The target is a STAS-like domain-containing protein from Staphylococcaceae.

Target sequence: MVRKKTLVVSEYVDGFVYNKQGDIIYNEISRILLNNEAVEISLENVNVVTSSFLNSAFVRFTDYLTFNEFKQKLIFKNGQPHVINMIKDRIIFAYQSNSKKIVKR

Starting nanobody, numbered sequentially along the chain: QVQLVESGGGLVQAGGSLRLSCAASGRTFSIAAMAWFRQAPGKEREFVAAVSRRGSTLYADSVKGRFTISRDNAKNTVFLQMNSLKPEDTAVYYCAAANSRGYALKVGGYDYWGQGTQVTVSS

This is the structural model for those sequences.
């Protein structure tokens, strides 16, 4: 049985532009993941996001999770297609970049 | 291939502070993240804090605001500054490192472990 908890982003921050707003979301996701196996991240009322917000809130977890683990543990719901696509693109880019940086000879 | 050595543990009164250190040696260029876990008698080893190569940090709820993890990338050393210590912080503290991505917030995500250092907080 997978224990999950829902985080509604718009209940924690009133904008999705700054790193500080992303830090708040990052901290709440971290708290949930320590006590649960997954977090459902509801993007209801999240209309406009920036790269700064997405990097601070979500991309930081790519340092700690494989791509498969990220998909299993951070479940995005109720988002507008353009927001979901931005998140997917940033996450995929992060894993591609980390693979190149981590591999050394 | 990687050896981890903890230091800085000891006995301290409640409300006091300690600074733990963990030095990594060996083939350290591949270390993606370092973490502290702790284990009290009769309990499972639990996550305390982690820091990634890029400086992202994670904290357990029980220590957030009181503990600070930091990393000296030049020396591959991770530190845990523990402030406002409570008797329930008493445990053996373990340093852990993940060789590549694939680690989780749980024990199973870390490839290398130190021997542990005892922290005892008296009331």
């Amino acid at each position: 049985m997978v224990r999950k908890k829902t985080l509604v982003v718009s209940e924690y921050v009133d904008g999705f532009v700054y790193n500080k707003q992303g830090d708040i979301i990052y901290n709440e996701i971290s708290r949930i993941l320590l006590n649960n196996e997954a977090v459902e991240i509801s993007l209801e009322n999240v209309n406009v996001v920036t790269s700064s917000f997405l990097n601070s809130a979500f991309v930081r977890f790519t340092d700690y999770l494989t791509f498969n683990e990220f998909k299993q543990k951070l479940i995005f719901k109720n988002g507008q297609p353009h927001v979901i696509n931005m998140i997917k693109d940033r996450i995929i880019f992060a894993y591609q970049s980390n693979s190149k940086k981590i591999v050394k000879r | 291939q990687v050896q981890l050595v903890e230091s800085g543990g000891g006995l301290v009164q409640a409300g006091g502070s300690l600074r733990l250190s963990c030095a990594a040696s060996g083939r350290t260029f591949s270390i993606a993240a370092m973490a502290w876990f702790r284990q009290a008698p009769g309990k499972e080893r639990e996550f305390v804090a982690a820091v990634s190569r890029r400086g992202s940090t994670l904290y357990a709820d029980s220590v957030k605001g009181r503990f600070t993890i930091s990393r000296d990338n030049a020396k591959n050393t991770v530190f845990l500054q523990m402030n406002s210590l409570k008797p329930e912080d008493t445990a053996v503290y373990y340093c852990a490192a993940a060789n590549s991505r694939g680690y989780a917030l749980k024990v199973g995500g870390y490839d290398y472990w130190g021997q542990g250092t005892q922290v005892t907080v008296s009331s």

All structures and binding effects described here are inferred by computation, not observed in experiments.

The first mutant carries leucine in place of Val51, in the nanobody's CDR2, and is predicted to be tolerated, with essentially no change. Either side chain only grazes the target's Tyr64, although the binder's Ser56 now packs against that ring. The slightly longer side chain brings no benefit, and valine stays.

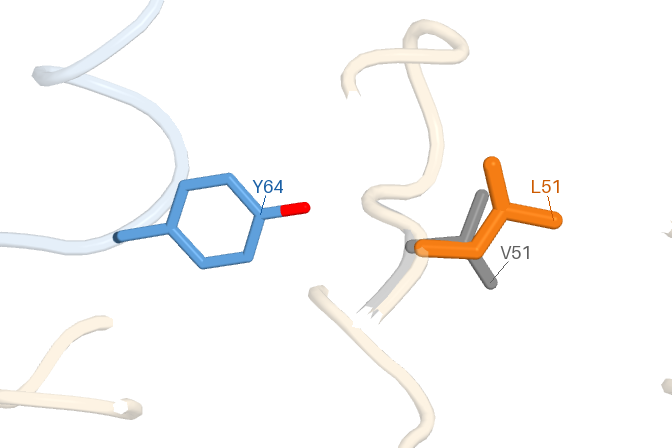
Leucine in place of Val51 near Tyr64, with the old side chain in gray, the new one in orange and the target in blue. Each close-up shows one of several predicted models, with close polar atoms joined by dashes; the description keeps to bonds found in a majority of the models.

Phenylalanine in place of Leu58, also in CDR2, is disfavored by the calculation. In the parent sequence, the leucine lies against the target's Tyr26, Ser30 and Tyr64, whereas the mutant cannot be placed with confidence. A rigid aromatic ring may fit this space less well than a smaller, branched side chain.

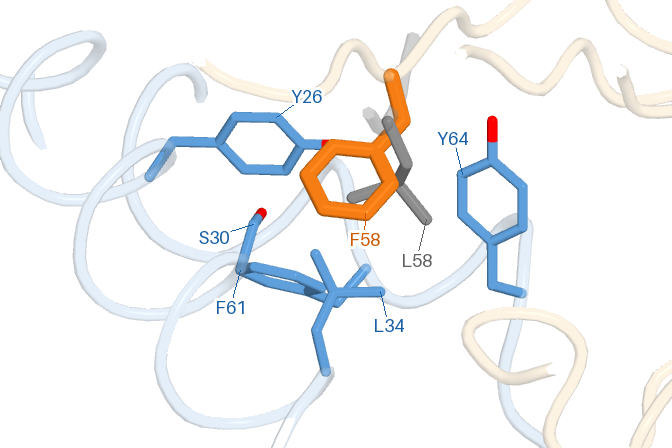
Phenylalanine in place of Leu58, with the target's Tyr26, Ser30, Leu34, Phe61 and Tyr64.

Aspartate in place of Ser56 is predicted to be damaging. This CDR2 serine makes a backbone hydrogen bond with the target's Tyr64, and with aspartate no reliable binding geometry emerges. One plausible cause is the added negative charge near the target's Asp63. Serine is retained.

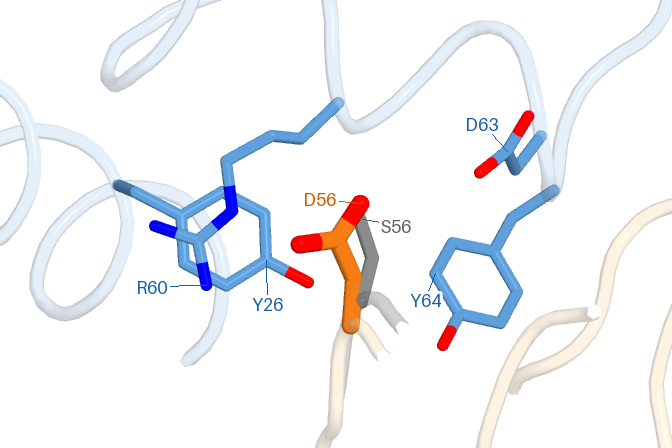
Aspartate in place of Ser56, with the target's Tyr26, Arg60, Asp63 and Tyr64.

The next mutant combines asparagine in place of Ala32, in CDR1, with glycine in place of Tyr103, in CDR3, and is favored by the calculation. Ala32 has no lasting contact, but asparagine hydrogen-bonds to the backbone of the target's Asp63. Tyr103 only skims the target's Tyr64, Leu65 and Glu69, while glycine forms a backbone hydrogen bond with Glu69. Either new bond could contribute, and the swaps cannot be credited separately. Both enter the parent sequence.

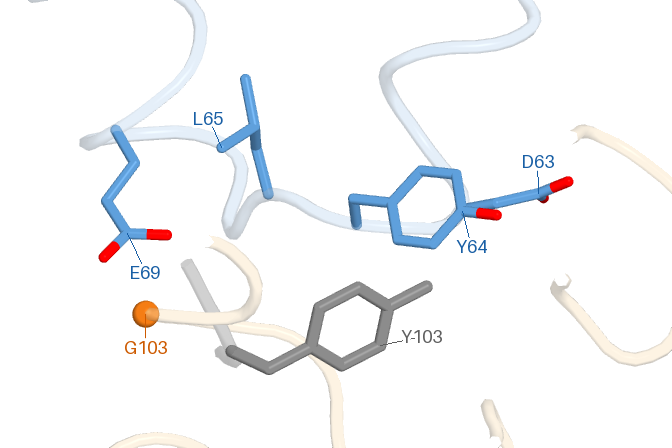
Glycine in place of Tyr103, with the target's Asp63, Tyr64, Leu65 and Glu69.

Threonine in place of Lys106, in CDR3, is predicted to be advantageous and is carried forward. Neither residue touches the target consistently, but the binder's Leu58 gains packing against the target's Leu34. The effect is presumably indirect, perhaps a small shift in how the nanobody sits.

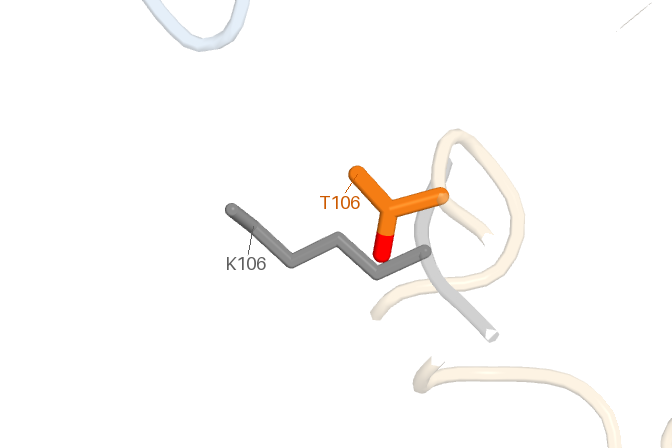
Threonine in place of Lys106, with no target residue close enough to draw.

The calculation strongly disfavors glycine in place of Leu58. The leucine now rests on the target's Tyr26, Leu34 and Tyr64, and without it the model finds no dependable arrangement of the complex. Together with the phenylalanine mutant, this suggests that the site needs a hydrophobic side chain of about leucine's size and shape.

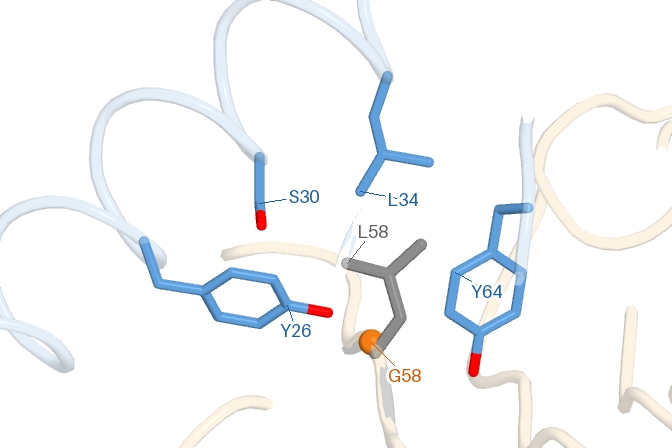
Glycine in place of Leu58, overlaid on the parent pose, with the target's Tyr26, Ser30, Leu34 and Tyr64.

Two CDR3 swaps, glutamine in place of Gly102 and phenylalanine in place of Leu105, are together predicted to be damaging. The glycine's main-chain hydrogen bond with the target's Tyr64 gives way to glancing contacts. Phenylalanine keeps the leucine's packing on the target's Leu33, Leu34 and Leu65 but loses Tyr64. The binder's Leu58 also leaves Leu34, and its Arg101 leaves the target's Tyr95. Added bulk at either position may unsettle the loop, and neither swap is kept.

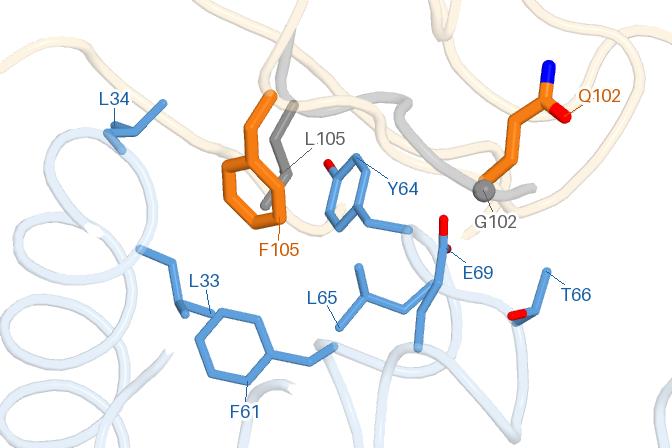
Glutamine in place of Gly102 and phenylalanine in place of Leu105, with the target's Leu33, Leu34, Tyr64, Leu65 and Glu69.

Serine in place of Phe29, in CDR1, is favored by the calculation and joins the parent sequence. Neither side chain engages the target steadily, and the only change noted is that the binder's Ser52 stops packing on the target's Tyr64. The contacts do not explain the gain.

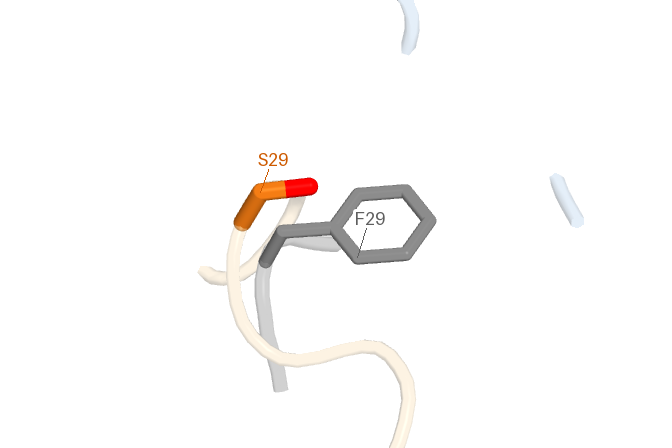
Serine in place of Phe29, with no target residue close enough to draw.

Valine in place of Ala104, in CDR3, is predicted to be damaging. Alanine both packs on the target's Tyr64 and hydrogen-bonds to it, main chain to main chain; valine keeps only the packing. The binder's Ala33, Ala50 and Leu105 also lose their packing on Tyr64, although its Ser52 gains some and its Ser56 bonds to the target's Tyr26. A larger side chain seems to disturb the close fit around Tyr64, so alanine stays.

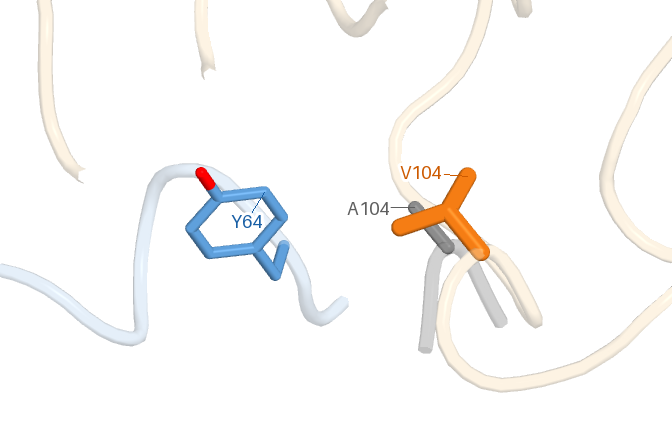
Valine in place of Ala104, beside the target's Tyr64.

With valine in place of Tyr110, late in CDR3, the mutant is heavily disfavored by the calculation. Neither residue has a steady target contact. Yet the binder's Arg101 loses its hydrogen bond and packing with the target's Thr62, and its Ser52 trades a backbone hydrogen bond with Tyr64 for packing. The tyrosine may support the shape of CDR3 from within the nanobody.

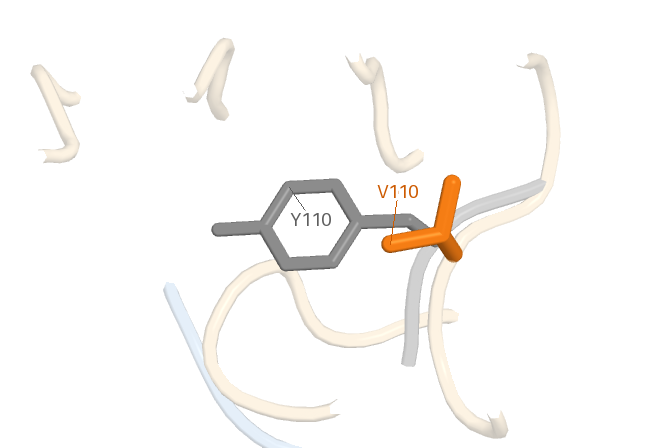
Valine in place of Tyr110, with the old binder overlaid on the new pose and no target residue close enough to draw.

Combining valine in place of Ala104 with valine in place of Tyr110 is predicted to be severely damaging. Here Val104 keeps the main-chain bond to the target's Tyr64 but not the packing, and position 110 remains out of contact. The binder's Thr57 gains a backbone bond to Tyr64, but Ala33 loses its packing there, and the Ser52 and Arg101 bonds lost with Val110 alone are again missing. Neither swap rescues the other.

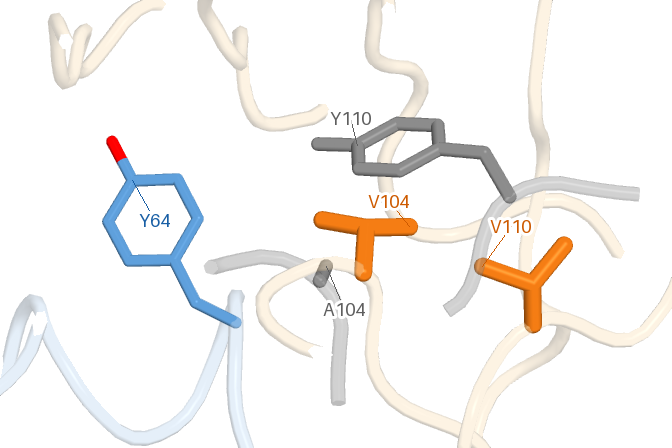
Valine in place of both Ala104 and Tyr110, with the target's Tyr64.

Glutamate in place of Arg53 and valine in place of Arg54, both in CDR2, are jointly disfavored by a wide margin. Arg53 has no persistent contact, whereas Arg54 forms a salt bridge with the target's Asp63. The mutant yields no trustworthy pose. Removing that bridge and adding an acid nearby could both count against it.

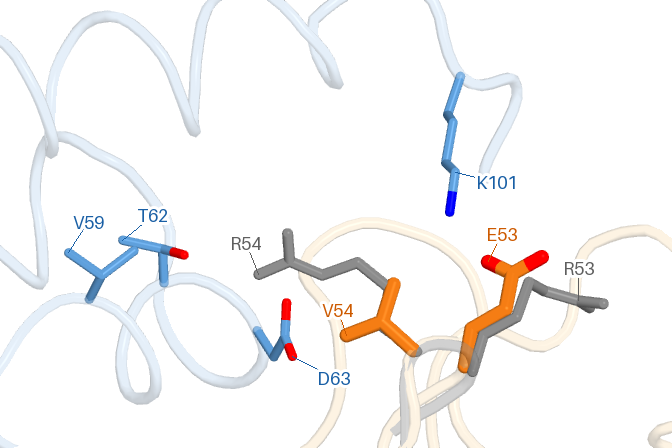
Glutamate in place of Arg53 and valine in place of Arg54, overlaid on the parent pose, with the target's Val59, Thr62, Asp63 and Lys101.

Alanine in place of Leu105 is predicted to be highly damaging. Leucine covers the target's Leu33, Leu34, Tyr64 and Leu65, while alanine scarcely reaches Leu34. The main-chain bonds from the binder's Arg101 to Leu65 and from its Ala104 to Tyr64 disappear, though Gly102 gains one to Tyr64. Leu105 probably anchors the loop on this hydrophobic patch, which a methyl group is too short to do.

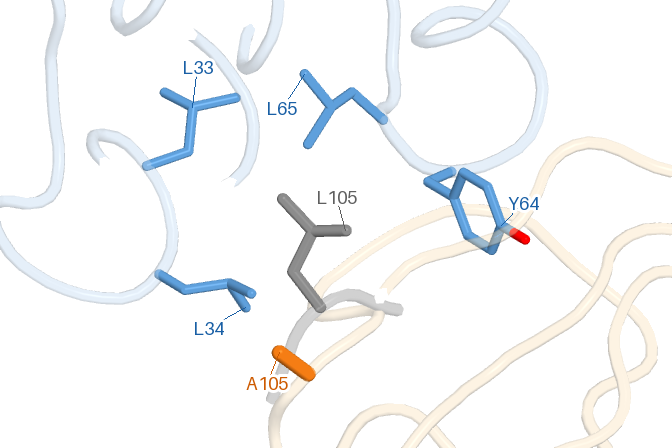
Alanine in place of Leu105, with the target's Leu33, Leu34, Tyr64 and Leu65.

A mutant with methionine in place of Ser52 and valine in place of Gly102 is strongly disfavored by the calculation. The CDR2 serine packs on and hydrogen-bonds to the target's Asp63, and makes a backbone bond with Tyr64; the glycine by now only brushes the target. After the swaps, the pose is too uncertain to interpret. Methionine lacks the serine's hydroxyl, but valine may also restrict CDR3, so the cause remains unresolved.

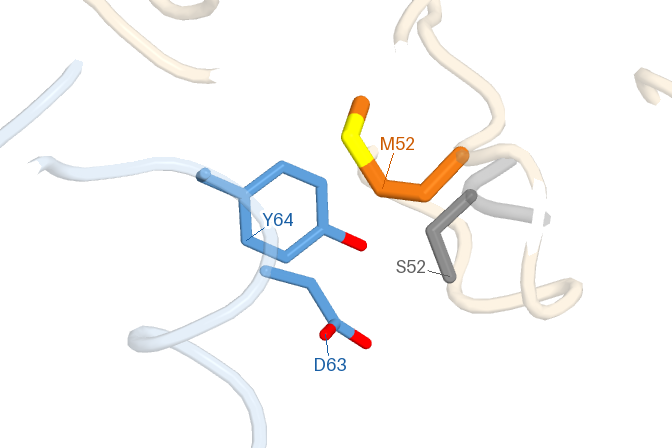
Methionine in place of Ser52, with the target's Asp63 and Tyr64.

Alanine in place of Asp111, near the end of CDR3, is predicted to be tolerated, without an appreciable gain. Neither residue holds a target contact. The binder's Asn32 loses its bond to the backbone of the target's Asp63, which suggests that this bond is not essential. The parent sequence is unchanged.

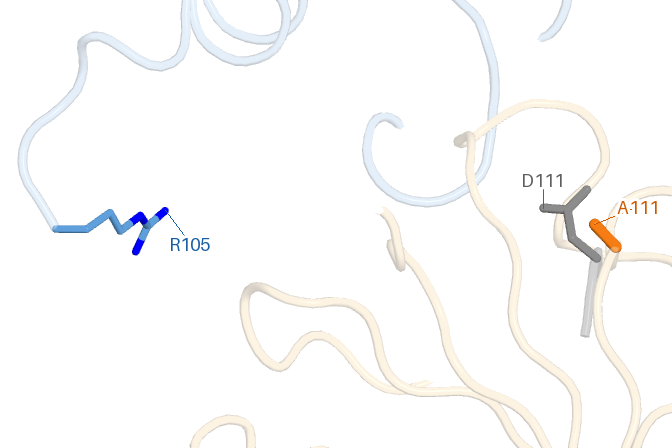
Alanine in place of Asp111, near the target's Arg105.

The calculation is likewise indifferent to glutamine in place of Asn99, in CDR3. Neither amide makes a stable contact with the target, so the extra methylene apparently has little to act on. Asparagine remains.

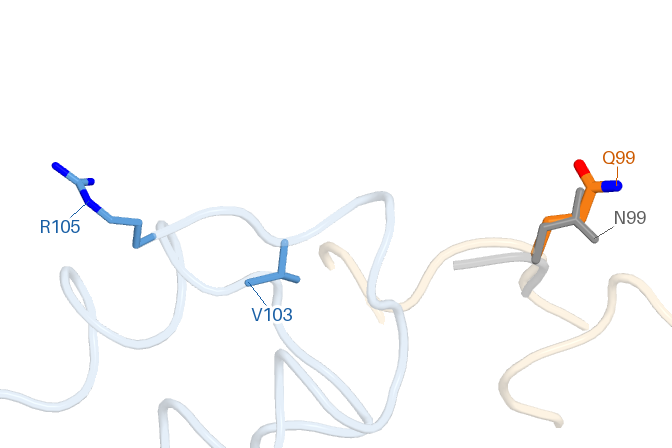
Glutamine in place of Asn99, near the target's Val103 and Arg105.

Threonine in place of Arg54, together with glutamate in place of Ala104, is predicted to be very damaging. The salt bridge to the target's Asp63 is reduced to a hydrogen bond. Glutamate packs on the target's Tyr64 but lacks alanine's main-chain bond, which passes to the binder's Gly102. The binder's Arg101 also loses its packing on the target's Thr62 and Tyr95 and its main-chain bond with Leu65. Both the lost charge pair and an acid beside a hydrophobic patch could be responsible.

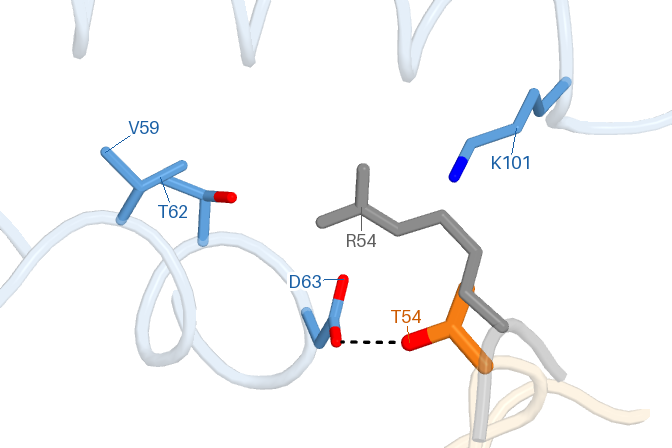
Threonine in place of Arg54, with the target's Val59, Thr62, Asp63 and Lys101.

Aspartate in place of Ser52 is sharply disfavored by the calculation. The serine bonds with the target's Asp63 and Tyr64, while the mutant has no credible modelled pose. A carboxylate here would probably repel Asp63. This result and the methionine-containing mutant are both consistent with a need for a small, neutral hydrogen-bond donor.

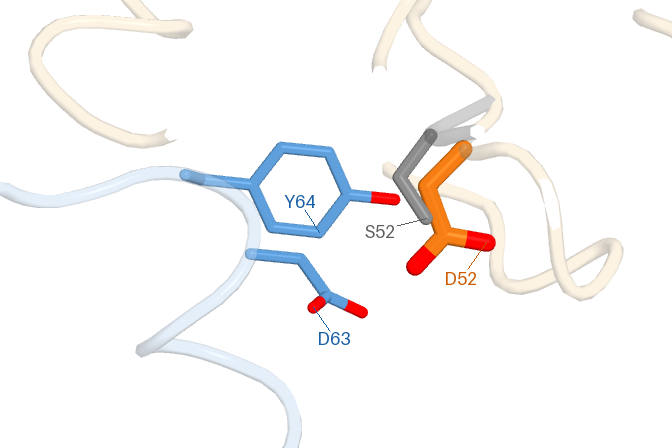
Aspartate in place of Ser52, with the target's Asp63 and Tyr64.

Isoleucine in place of Arg101 and tryptophan in place of Ala104 are predicted to be damaging as a pair. Isoleucine still packs along the target's Asp63 to Thr66 and on Asn98, but lacks the arginine's bonds to the Thr62 and Leu65 backbones and its reach to Tyr95. Tryptophan spreads over the target's Leu33, Phe61, Tyr64, Leu65 and Lys73, yet loses the main-chain bond to Tyr64, and the binder's Leu105 comes off Leu33 and Leu34. The new packing seems not to repay these losses, and neither swap is adopted.

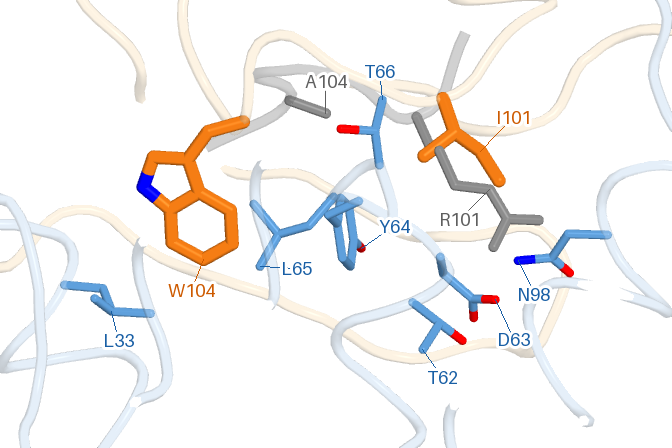
Isoleucine in place of Arg101 and tryptophan in place of Ala104, with the target's Leu33, Thr62, Asp63, Tyr64, Leu65, Thr66 and Asn98.

The best design therefore has serine in place of Phe29, asparagine in place of Ala32, glycine in place of Tyr103 and threonine in place of Lys106. The calculation favors it greatly over the starting nanobody, although its interface is predicted with only moderate confidence.

Final sequence: QVQLVESGGGLVQAGGSLRLSCAASGRTSSINAMAWFRQAPGKEREFVAAVSRRGSTLYADSVKGRFTISRDNAKNTVFLQMNSLKPEDTAVYYCAAANSRGGALTVGGYDYWGQGTQVTVSS

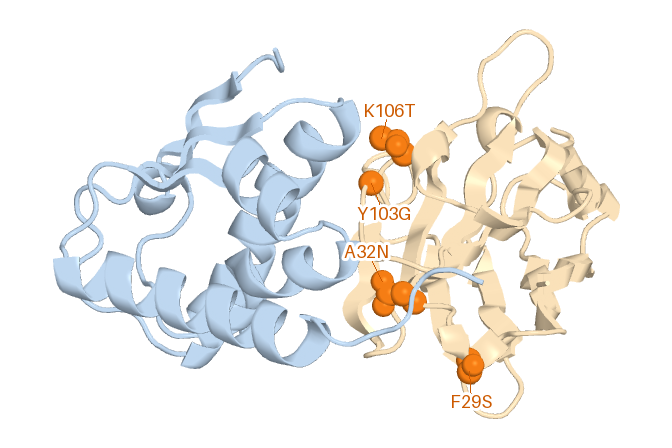
The final complex, with the target in pale blue, the binder in pale orange and side chains that differ from the start as orange spheres.

Against this target, the predictions favor a close fit around Tyr64, made by the binder's small Ala33, Ala50, Ser52 and Ala104 and secured by backbone hydrogen bonds. They favor leucine at binder positions 58 and 105, covering the hydrophobic surface formed by the target's Tyr26, Leu33, Leu34, Tyr64 and Leu65. The target's Asp63 appears best met by the hydroxyl of Ser52 and the positive charge of Arg54, while the binder's Arg101 bonds to the target backbone and reaches Tyr95 and Asn98. Evidence for both arginines comes only from paired swaps. In the framework, Phe47 packs on the target's Leu34 and Asp61 pairs with its Arg31, though neither is varied.

The calculations also favor keeping the binder's Tyr110 and adopting Ser29 and Thr106, none of which contacts the target steadily, along with the pair Asn32 and Gly103. They argue against acids at binder positions 52 and 56, against shrinking either leucine or making Leu58 aromatic, and against added bulk at position 104.